Designing a minibinder against an iron-molybdenum cofactor biosynthesis domain

The target is a dinitrogenase iron-molybdenum cofactor biosynthesis domain-containing protein from the TACK group.

Target sequence: MRIAVPVVKSGDKILLVPHFGRAPSFAIIDLDGNSYRIVEIFQNPFLTHSHGRGVGVVNELVKKGVNTLLSLGAGYGAYYRLRELGIKIYYVTPPQGKKTMTLQEAMEMFLAGKAEEATGPREEDESH

Starting minibinder, 63 residues: HKKKKKAADEDDDDDGFGFPDLLRAMIRAFMRAFRQGGGRISRAYRRRFLRDFRRVLRRHAAQ

Computed backbone of the complex, before any changes:
């Protein structure tokens, strides 16, 4: 299983971000049973583009052999494009009203079966 | 102020998908689900898809 996680580096931490096409970076993770390793963390090469950012990001993830997204959310474009490609989507939520989640915390939740398989988009705009 | 531009294929959402790409992805995702289901779509999936499709159309029309 190869998992992509939208992230940003914040000091010594790697934090999840809610925006797929606007994520500064992506972590690529290989998961075998209950063990995982970070294959790479790459900068989003499409972040400064005026258009096609989401399409570009998805194409890059496909090239890297990604078959699963683990994220705080996904908009309509990301959700339906990934579903078109048969890429699974799992959502995590920061515990106890915390606003941030580290990559390690997200992977621990996924391994514990606490990530929710997506049945639709999850947008931050809808929280208001 | 004035938002210049809004060419075809320009990104319209926070994930960087323009309306044509978004519409294409939704239709193709539906067709994939239909094929994966052996020519069937569950009632729940169809209801969610139509809800999402209407929302996307409303957002685009409001631009």
């Amino acid at each position: 299983m190869r998992i992509a996680v939208p992230v940003v580096k914040s000091g010594d931490k790697i934090l999840l971000v809610p925006h797929f096409g606007r994520a500064p970076s992506f972590a690529i993770i290989d998961l075998d049973g209950n063990s995982y390793r970070i294959v790479e963390i790459f900068q989003n090469p499409f972040l400064t583009h005026s258009h096609g950012r989401g399409v570009g990001v998805v194409n890059e993830l496909v090239k890297k052999g990604v078959n699963t997204l683990l994220s705080l959310g996904a908009g309509y474009g990301a959700y339906y494009r990934l579903r078109e490609l048969g890429i699974k989507i799992y959502y995590v939520t920061p515990p106890q009203g915390k606003k941030t989640m580290t990559l390690q915390e997200a992977m621990e939740m996924f391994l514990a079966g606490k990530a929710e398989e997506a049945t639709g988009p999850r947008e931050e705009d809808e929280s208001h | 102020h004035k938002k210049k531009k809004k060419a075809a294929d320009e990104d319209d959402d926070d994930d960087g998908f323009g309306f044509p790409d978004l519409l294409r992805a939704m239709i193709r995702a539906f067709m994939r689900a239909f094929r994966q289901g052996g020519g069937r779509i569950s009632r729940a999936y169809r209801r969610r898809f139509l809800r999402d499709f209407r929302r996307v159309l409303r957002r685009h029309a409001a631009q």

All structures and outcomes described here are computed predictions, not experimental measurements.

Would dropping the binder mutation F17S from the panel mean missing a better design? No, drop it; predicted binding declines. In the starting design, the first incumbent, F17 sits in a loop and rests against target G54, V55, G77, A78 and R81. The serine variant cannot be placed reliably on the target, probably because a small polar side chain leaves this largely nonpolar patch unfilled.

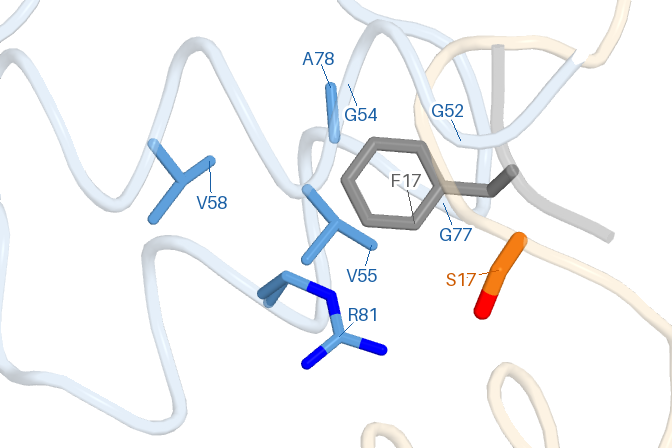
F17S beside target G54, V55, G77, A78 and R81, with the old side chain in gray, the new one in orange and target residues in blue. Dashes in these pictures mark polar contacts in a single prediction; only those that persist from model to model count as bonds in the text.

Would D15S/M26Y/R32G compromise the binder's hold on the target? Yes, the predicted hold is far weaker. In the incumbent, loop residue D15 hydrogen bonds to the backbone of target F20 and G75, while in the binder's second helix M26 meets target Y80 and R32 meets target E84 and G86. The variant disturbs all three sites and has no dependable pose, so the blame cannot be divided.

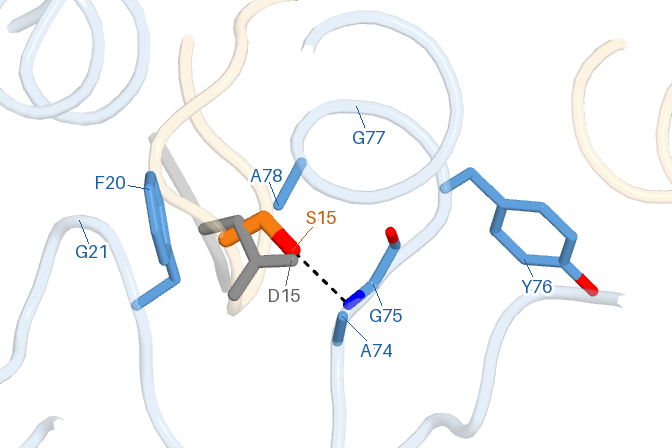
D15S with target F20, G21, G75 and A78.

Is R59A a neutral change as far as binding goes? No, it is predicted to be detrimental. R59, in the binder's third helix, lies against target Y76 and forms salt bridges with target E123 and E126. Alanine has neither the reach nor the charge for this, which may contribute, though the variant's placement is too uncertain to show what goes missing.

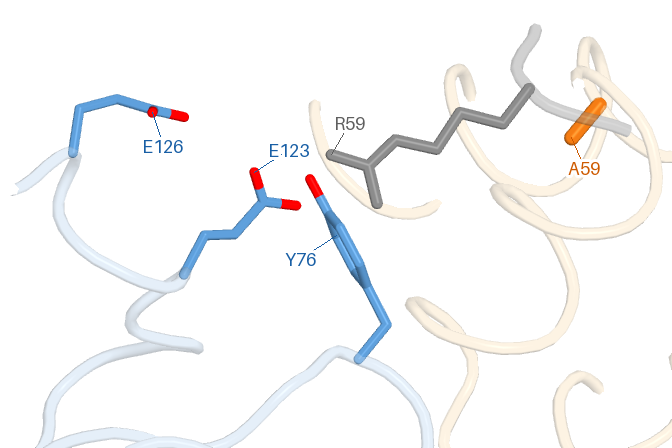
R59A with target Y76, E123 and E126.

Is D21W favourable or unfavourable for binding? Unfavourable, according to the prediction. D21, in the binder's second helix, touches target V55. A nonpolar partner for valine might seem attractive, but no convincing complex emerges with tryptophan, whose large ring may not fit here.

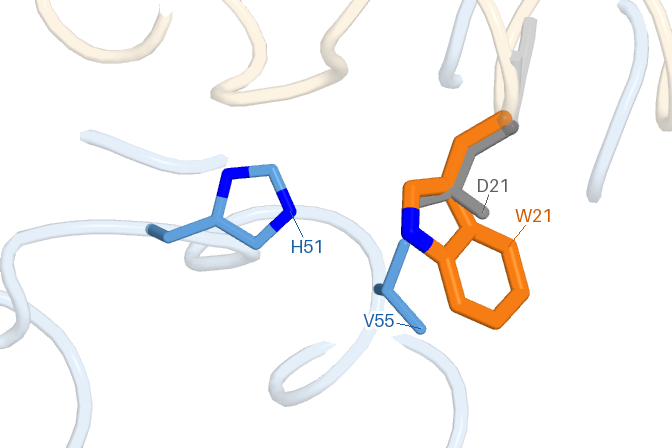
D21W with target H51 and V55.

Is D9Q/D11Q/R59H expected to increase affinity for the target? No; little change is expected, and the starting design remains the incumbent. Binder D9 only grazes target H51, while D11 hydrogen bonds to the backbone of target G52 and forms a salt bridge with target R53. None of the new side chains keeps a steady contact, but binder D12 takes over at target H51 and G52. That handover may cushion the losses. The salt bridges of binder R59 also appear dispensable in this setting, so their loss is an incomplete explanation for R59A.

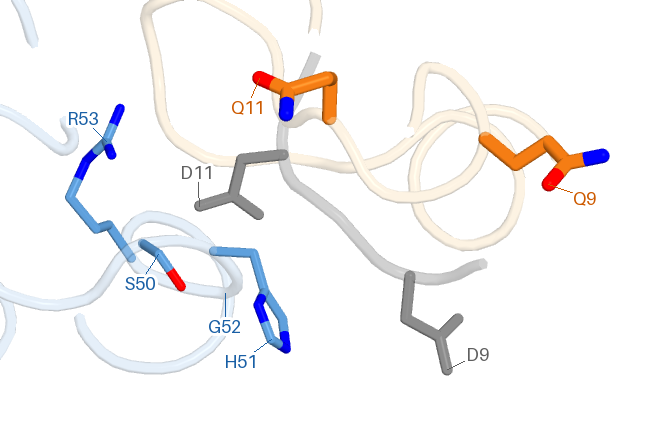
D11Q and D9Q with target H51, G52 and R53.

Is binding impaired by G16E/F17E/Y45A? Yes, predicted binding is severely impaired. In the incumbent, G16 shares a backbone hydrogen bond with target G54, F17 covers the neighbouring patch, and Y45 in the third helix just brushes target R83. The variant finds no reliable pose. Putting a charge in place of the phenyl ring is a plausible cause, although the mutations are not tested separately.

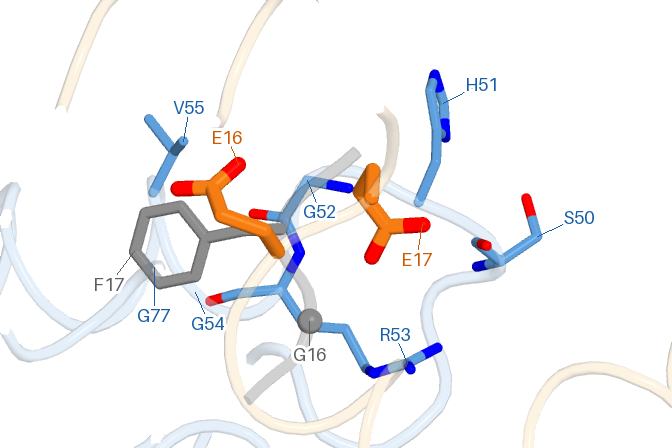
F17E and G16E, laid onto the earlier design's pose, with target R53, G54, V55 and G77.

Would leaving out D13E/F17Q/D52V mean overlooking a better binder? No, leave it out; predicted binding falls sharply. Binder D13 only skims target G77, but D52 in the third helix nestles among target Y76, Y80 and P121 and hydrogen bonds to that Y80. Valine's side chain cannot make this bond, and glutamine is a polar substitute for binder F17. Either could matter, and there is no trustworthy pose to help decide.

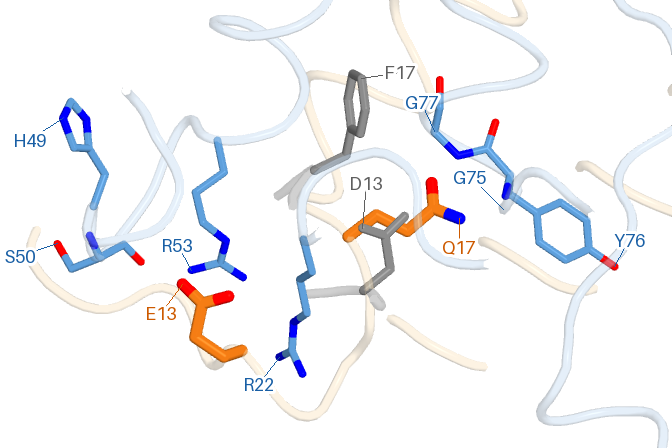
F17Q and D13E, laid onto the earlier design's pose, with target R22, R53, G75, Y76 and G77.

Would V56F be likely to loosen the binder's hold? Yes, the modelled hold weakens greatly. V56, in the binder's third helix, sits against target Y76, which binder L22, D52, R55 and R59 also surround. With phenylalanine the complex is no longer well defined, suggesting that this crowded spot lacks room for another ring.

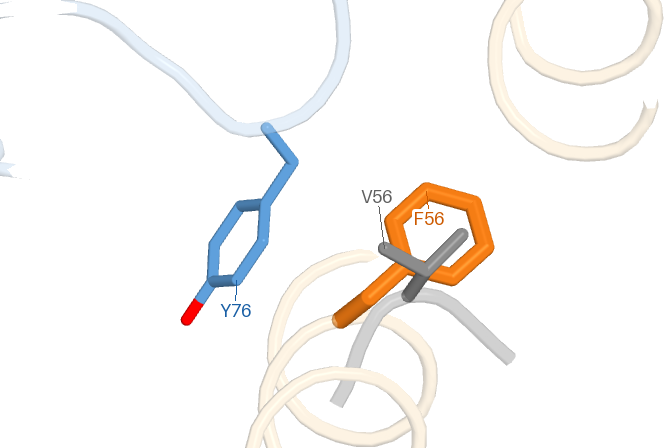
V56F with target Y76.

Is A25S neutral for binding? No, it is predicted to be strongly beneficial, and the variant becomes the incumbent. A25, in the binder's second helix, lies against target Y80 and R81. Serine keeps both contacts and adds a hydrogen bond to target E84, so the likely advantage is a polar partner gained with very little extra bulk. Elsewhere, binder D12 engages target H51 and G52, while binder D11 loses its salt bridge to target R53 and binder A29 its contact with target Y80.

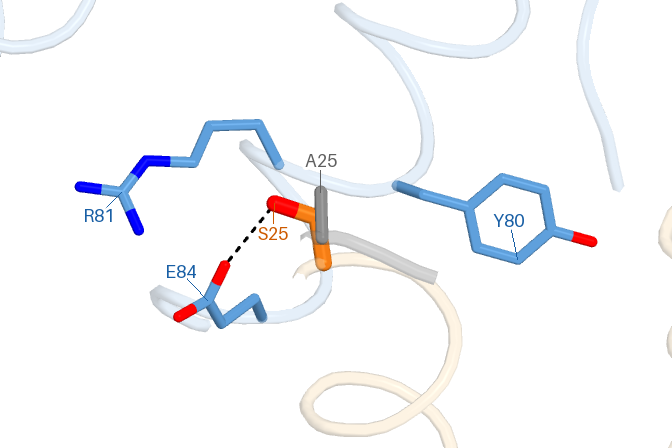
A25S with target Y80, R81 and E84.

Does D9L/F17Y/R55Y count as favourable or unfavourable? It is unfavourable for predicted binding. Binder position 9 loses touch with target H51, and position 55 stays against target Y76 but no longer hydrogen bonds to it. Tyrosine at binder position 17 keeps much of the patch but gives up target F20 and A78, and the backbone bond from binder G16 to target G54 disappears. The added hydroxyl may unseat the loop, though this variant does not isolate it.

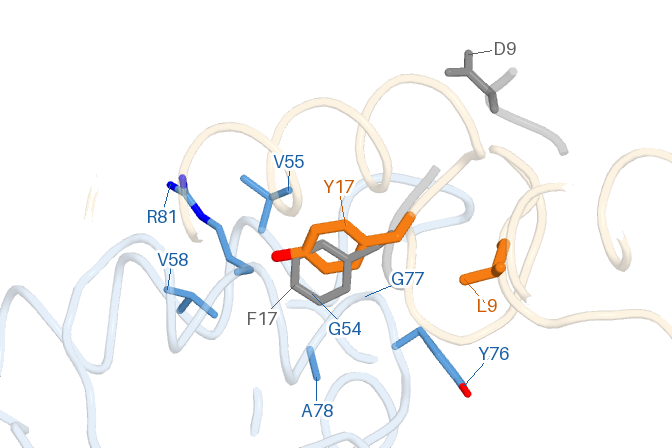
F17Y and D9L with target G54, V55, G77, A78 and R81.

Should Q36E be expected to raise affinity? Yes, an increase is expected, and the mutation joins A25S in the incumbent. Neither glutamine nor glutamate at this position in the binder's second helix makes a lasting target contact. Binder R32, a helical turn away, gains a hydrogen bond to the backbone of target E84. The new negative charge may help orient that arginine, which would make the benefit indirect.

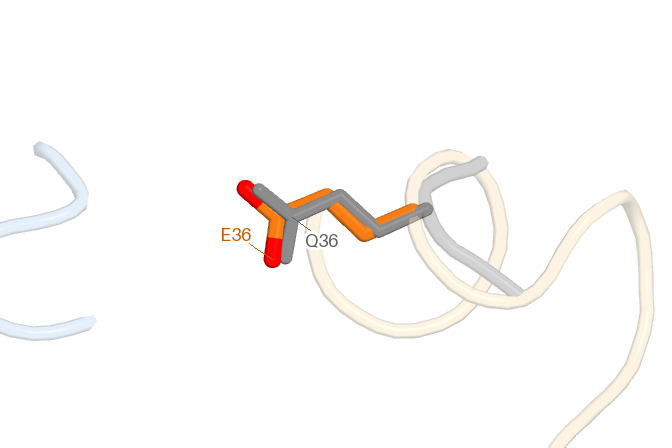
Q36E, with no target residue close enough to be drawn.

Does D14E impair binding? No, predicted binding is preserved, and the incumbent stays. In the binder's loop, D14 now forms a salt bridge with target R22. The longer glutamate loses this pairing and approaches the like charge of target E123. Both changes look costly, so the contacts do not explain the even result.

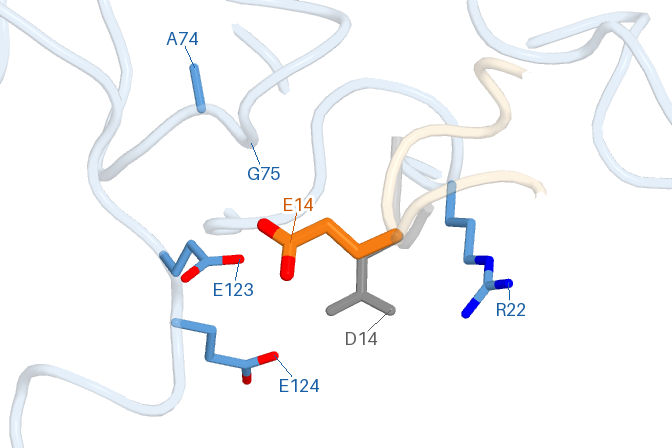
D14E with target R22, E123 and E124.

Would dropping D11E/D12E/I41V mean missing a better binder? Yes, keep it; it is predicted to bind better and becomes the incumbent. Binder E12 touches target H51 and hydrogen bonds to the backbone of target G52, just as aspartate does. Binder loop positions 11 and 41 have no steady target contact before or after, and a backbone bond between binder G16 and target R53 is lost. These contacts leave the gain unexplained, and no single mutation can claim it.

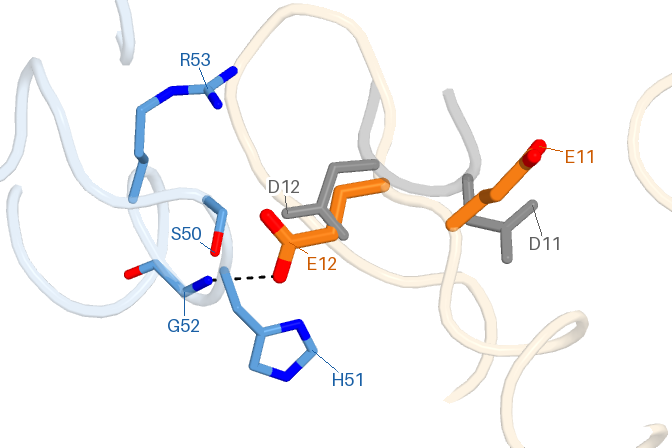
D12E and D11E with target H51, G52 and R53.

Would D14E/F34L/L50M compromise the hold on the target? Unlikely; the predicted hold stays about the same, and the mutations are not carried forward. Binder position 14 trades its salt bridge with target R22 for contacts with target G75 and E123 and a hydrogen bond to the backbone of target E124. Repulsion from those two glutamates may offset the new contacts. Binder positions 34 and 50 engage the target in neither design.

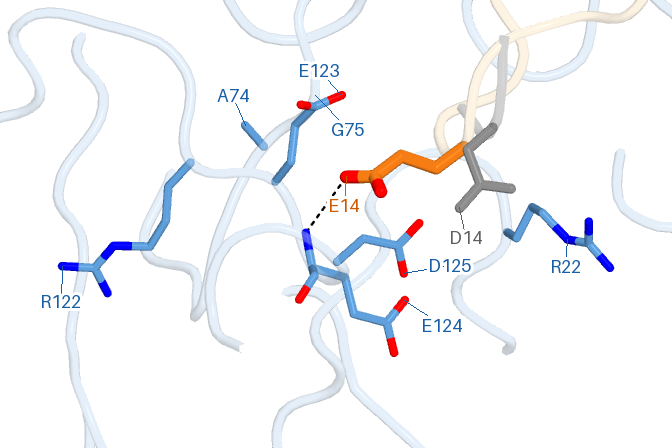
D14E with target R22, G75, E123 and E124.

Is E10K/R28K/V56A a neutral change? No, it is predicted to be highly detrimental. In the binder's second helix, R28 forms a salt bridge with target E84, whereas lysine touches that residue without the bridge. Alanine at binder position 56 no longer reaches target Y76, and position 10 loses a faint contact with target H51. The lost bridge and lost tyrosine contact are both reasonable suspects, and a new contact between binder L22 and target Y80 does not rescue the variant.

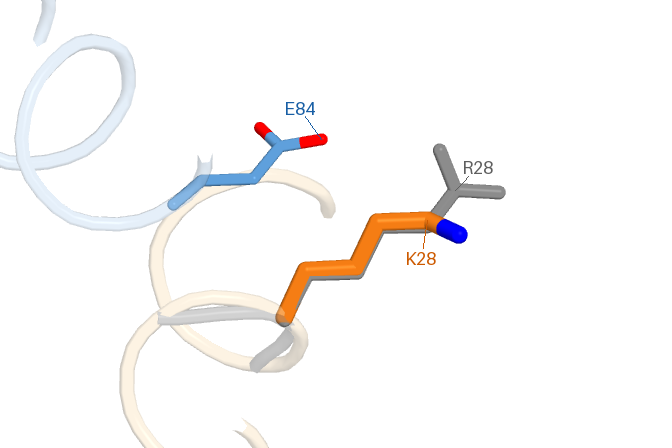
R28K with target E84.

Is E10I/L22V/R48A favourable or unfavourable for binding? It is computed to be unfavourable. R48, in the binder's third helix, hydrogen bonds to the backbone of target T119, which alanine scarcely reaches. Valine at binder position 22 keeps target Y76 and adds target G77, while isoleucine at position 10 finds no steady partner. Binder D15 also loses a backbone bond to target G54, and binder F49 parts from target Y80, so the cost may be spread over several sites.

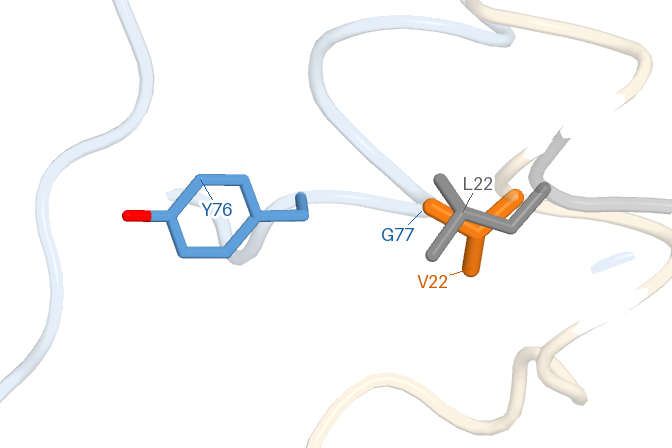
L22V with target Y76 and G77.

Is E11D/E12D/G16E expected to increase affinity? No; a decrease is expected. Binder E16 gains a salt bridge with target R53, and its backbone bond moves there from target G54. Meanwhile binder position 12 lets go of target H51 and G52, and binder D13 and D15 lose their hydrogen bonds to target G77 and F20, respectively. Glycine may permit a loop shape that glutamate disfavours, but undoing two earlier mutations could also contribute.

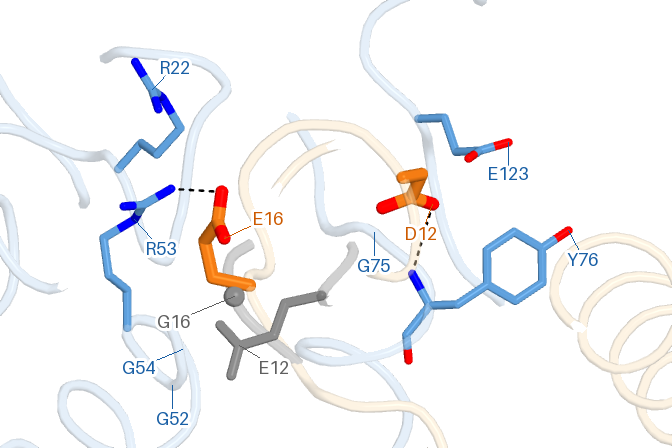
G16E and E12D with target G52, R53 and G54.

Is binding impaired by K6L? No, it is predicted to be preserved, and the incumbent is unchanged. Position 6 lies in the binder's first helix, where neither lysine nor leucine holds a contact with the target. That probably explains why exchanging a charge for a nonpolar group matters so little.

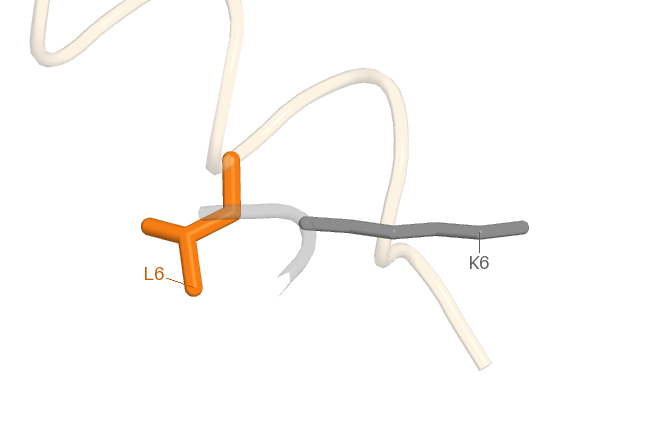
K6L, with the old binder laid onto the new pose and no target residue close enough to be drawn.

Would setting aside F17L/A29K/D52S mean losing a better binder? No, set it aside; predicted binding drops steeply. Leucine lacks the flat ring of binder F17, lysine adds bulk and charge where binder A29 meets target R83 and E84, and serine may be too short to replace binder D52 at target Y80. The variant has no settled pose, so each explanation remains an inference.

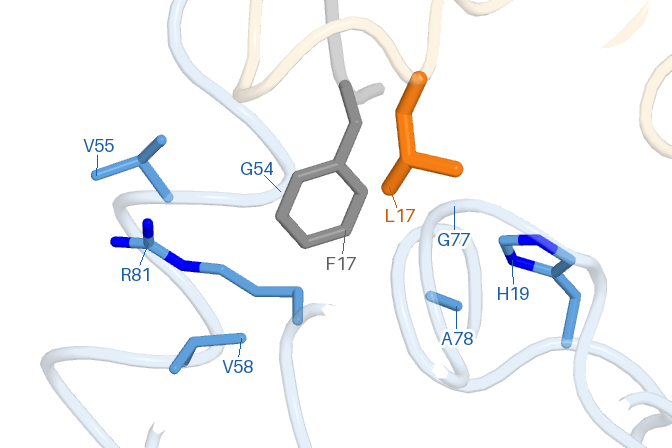
F17L with target G54, V55, G77, A78 and R81.

The best design overall carries D11E/D12E/A25S/Q36E/I41V. It is predicted to bind far better than the starting design, and its interface is modelled with confidence.

Final sequence: HKKKKKAADEEEDDDGFGFPDLLRSMIRAFMRAFREGGGRVSRAYRRRFLRDFRRVLRRHAAQ

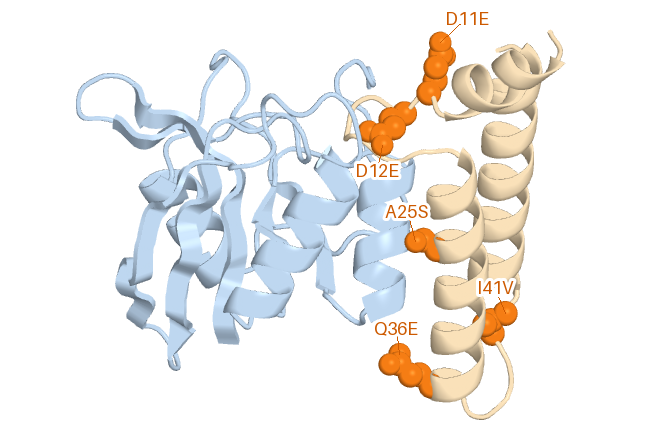
The whole final complex, with the target in pale blue, the binder in pale orange and the side chains that differ from the start as orange spheres.

Against this target, the predictions favour an acidic binder loop that hydrogen bonds to the target's backbone. Binder E12 reaches target G52, D13 reaches target G77, D15 reaches target F20, G21 and G75, and G16 pairs with target G54. Beside them, binder F17 covers the patch around target V55 and A78. Every variant that replaces this phenylalanine fares worse, although only serine is tested alone.

The predictions also favour close helical packing around target Y76, Y80 and E84. The clearest gain comes from a small hydrogen bond donor, serine, at binder position 25. Binder R28 and R32 join it at target E84, and glutamate at binder position 36 seems to help indirectly. The target's two tyrosines are met by the binder's nonpolar L22, M26, F49 and V56, with hydrogen bonds from D52 and R55, while binder R48 and R59 reach target T119 and E123, respectively.

The changes to avoid, on these predictions, are large aromatic side chains at binder positions 21 and 56, alanine at 59 and loss of the phenylalanine at 17. Variants with several mutations also counsel caution about shrinking binder V56 or replacing binder D15, G16, R28 or D52. Binder positions 6, 14, 34 and 50 tolerate the substitutions tried, with no predicted gain.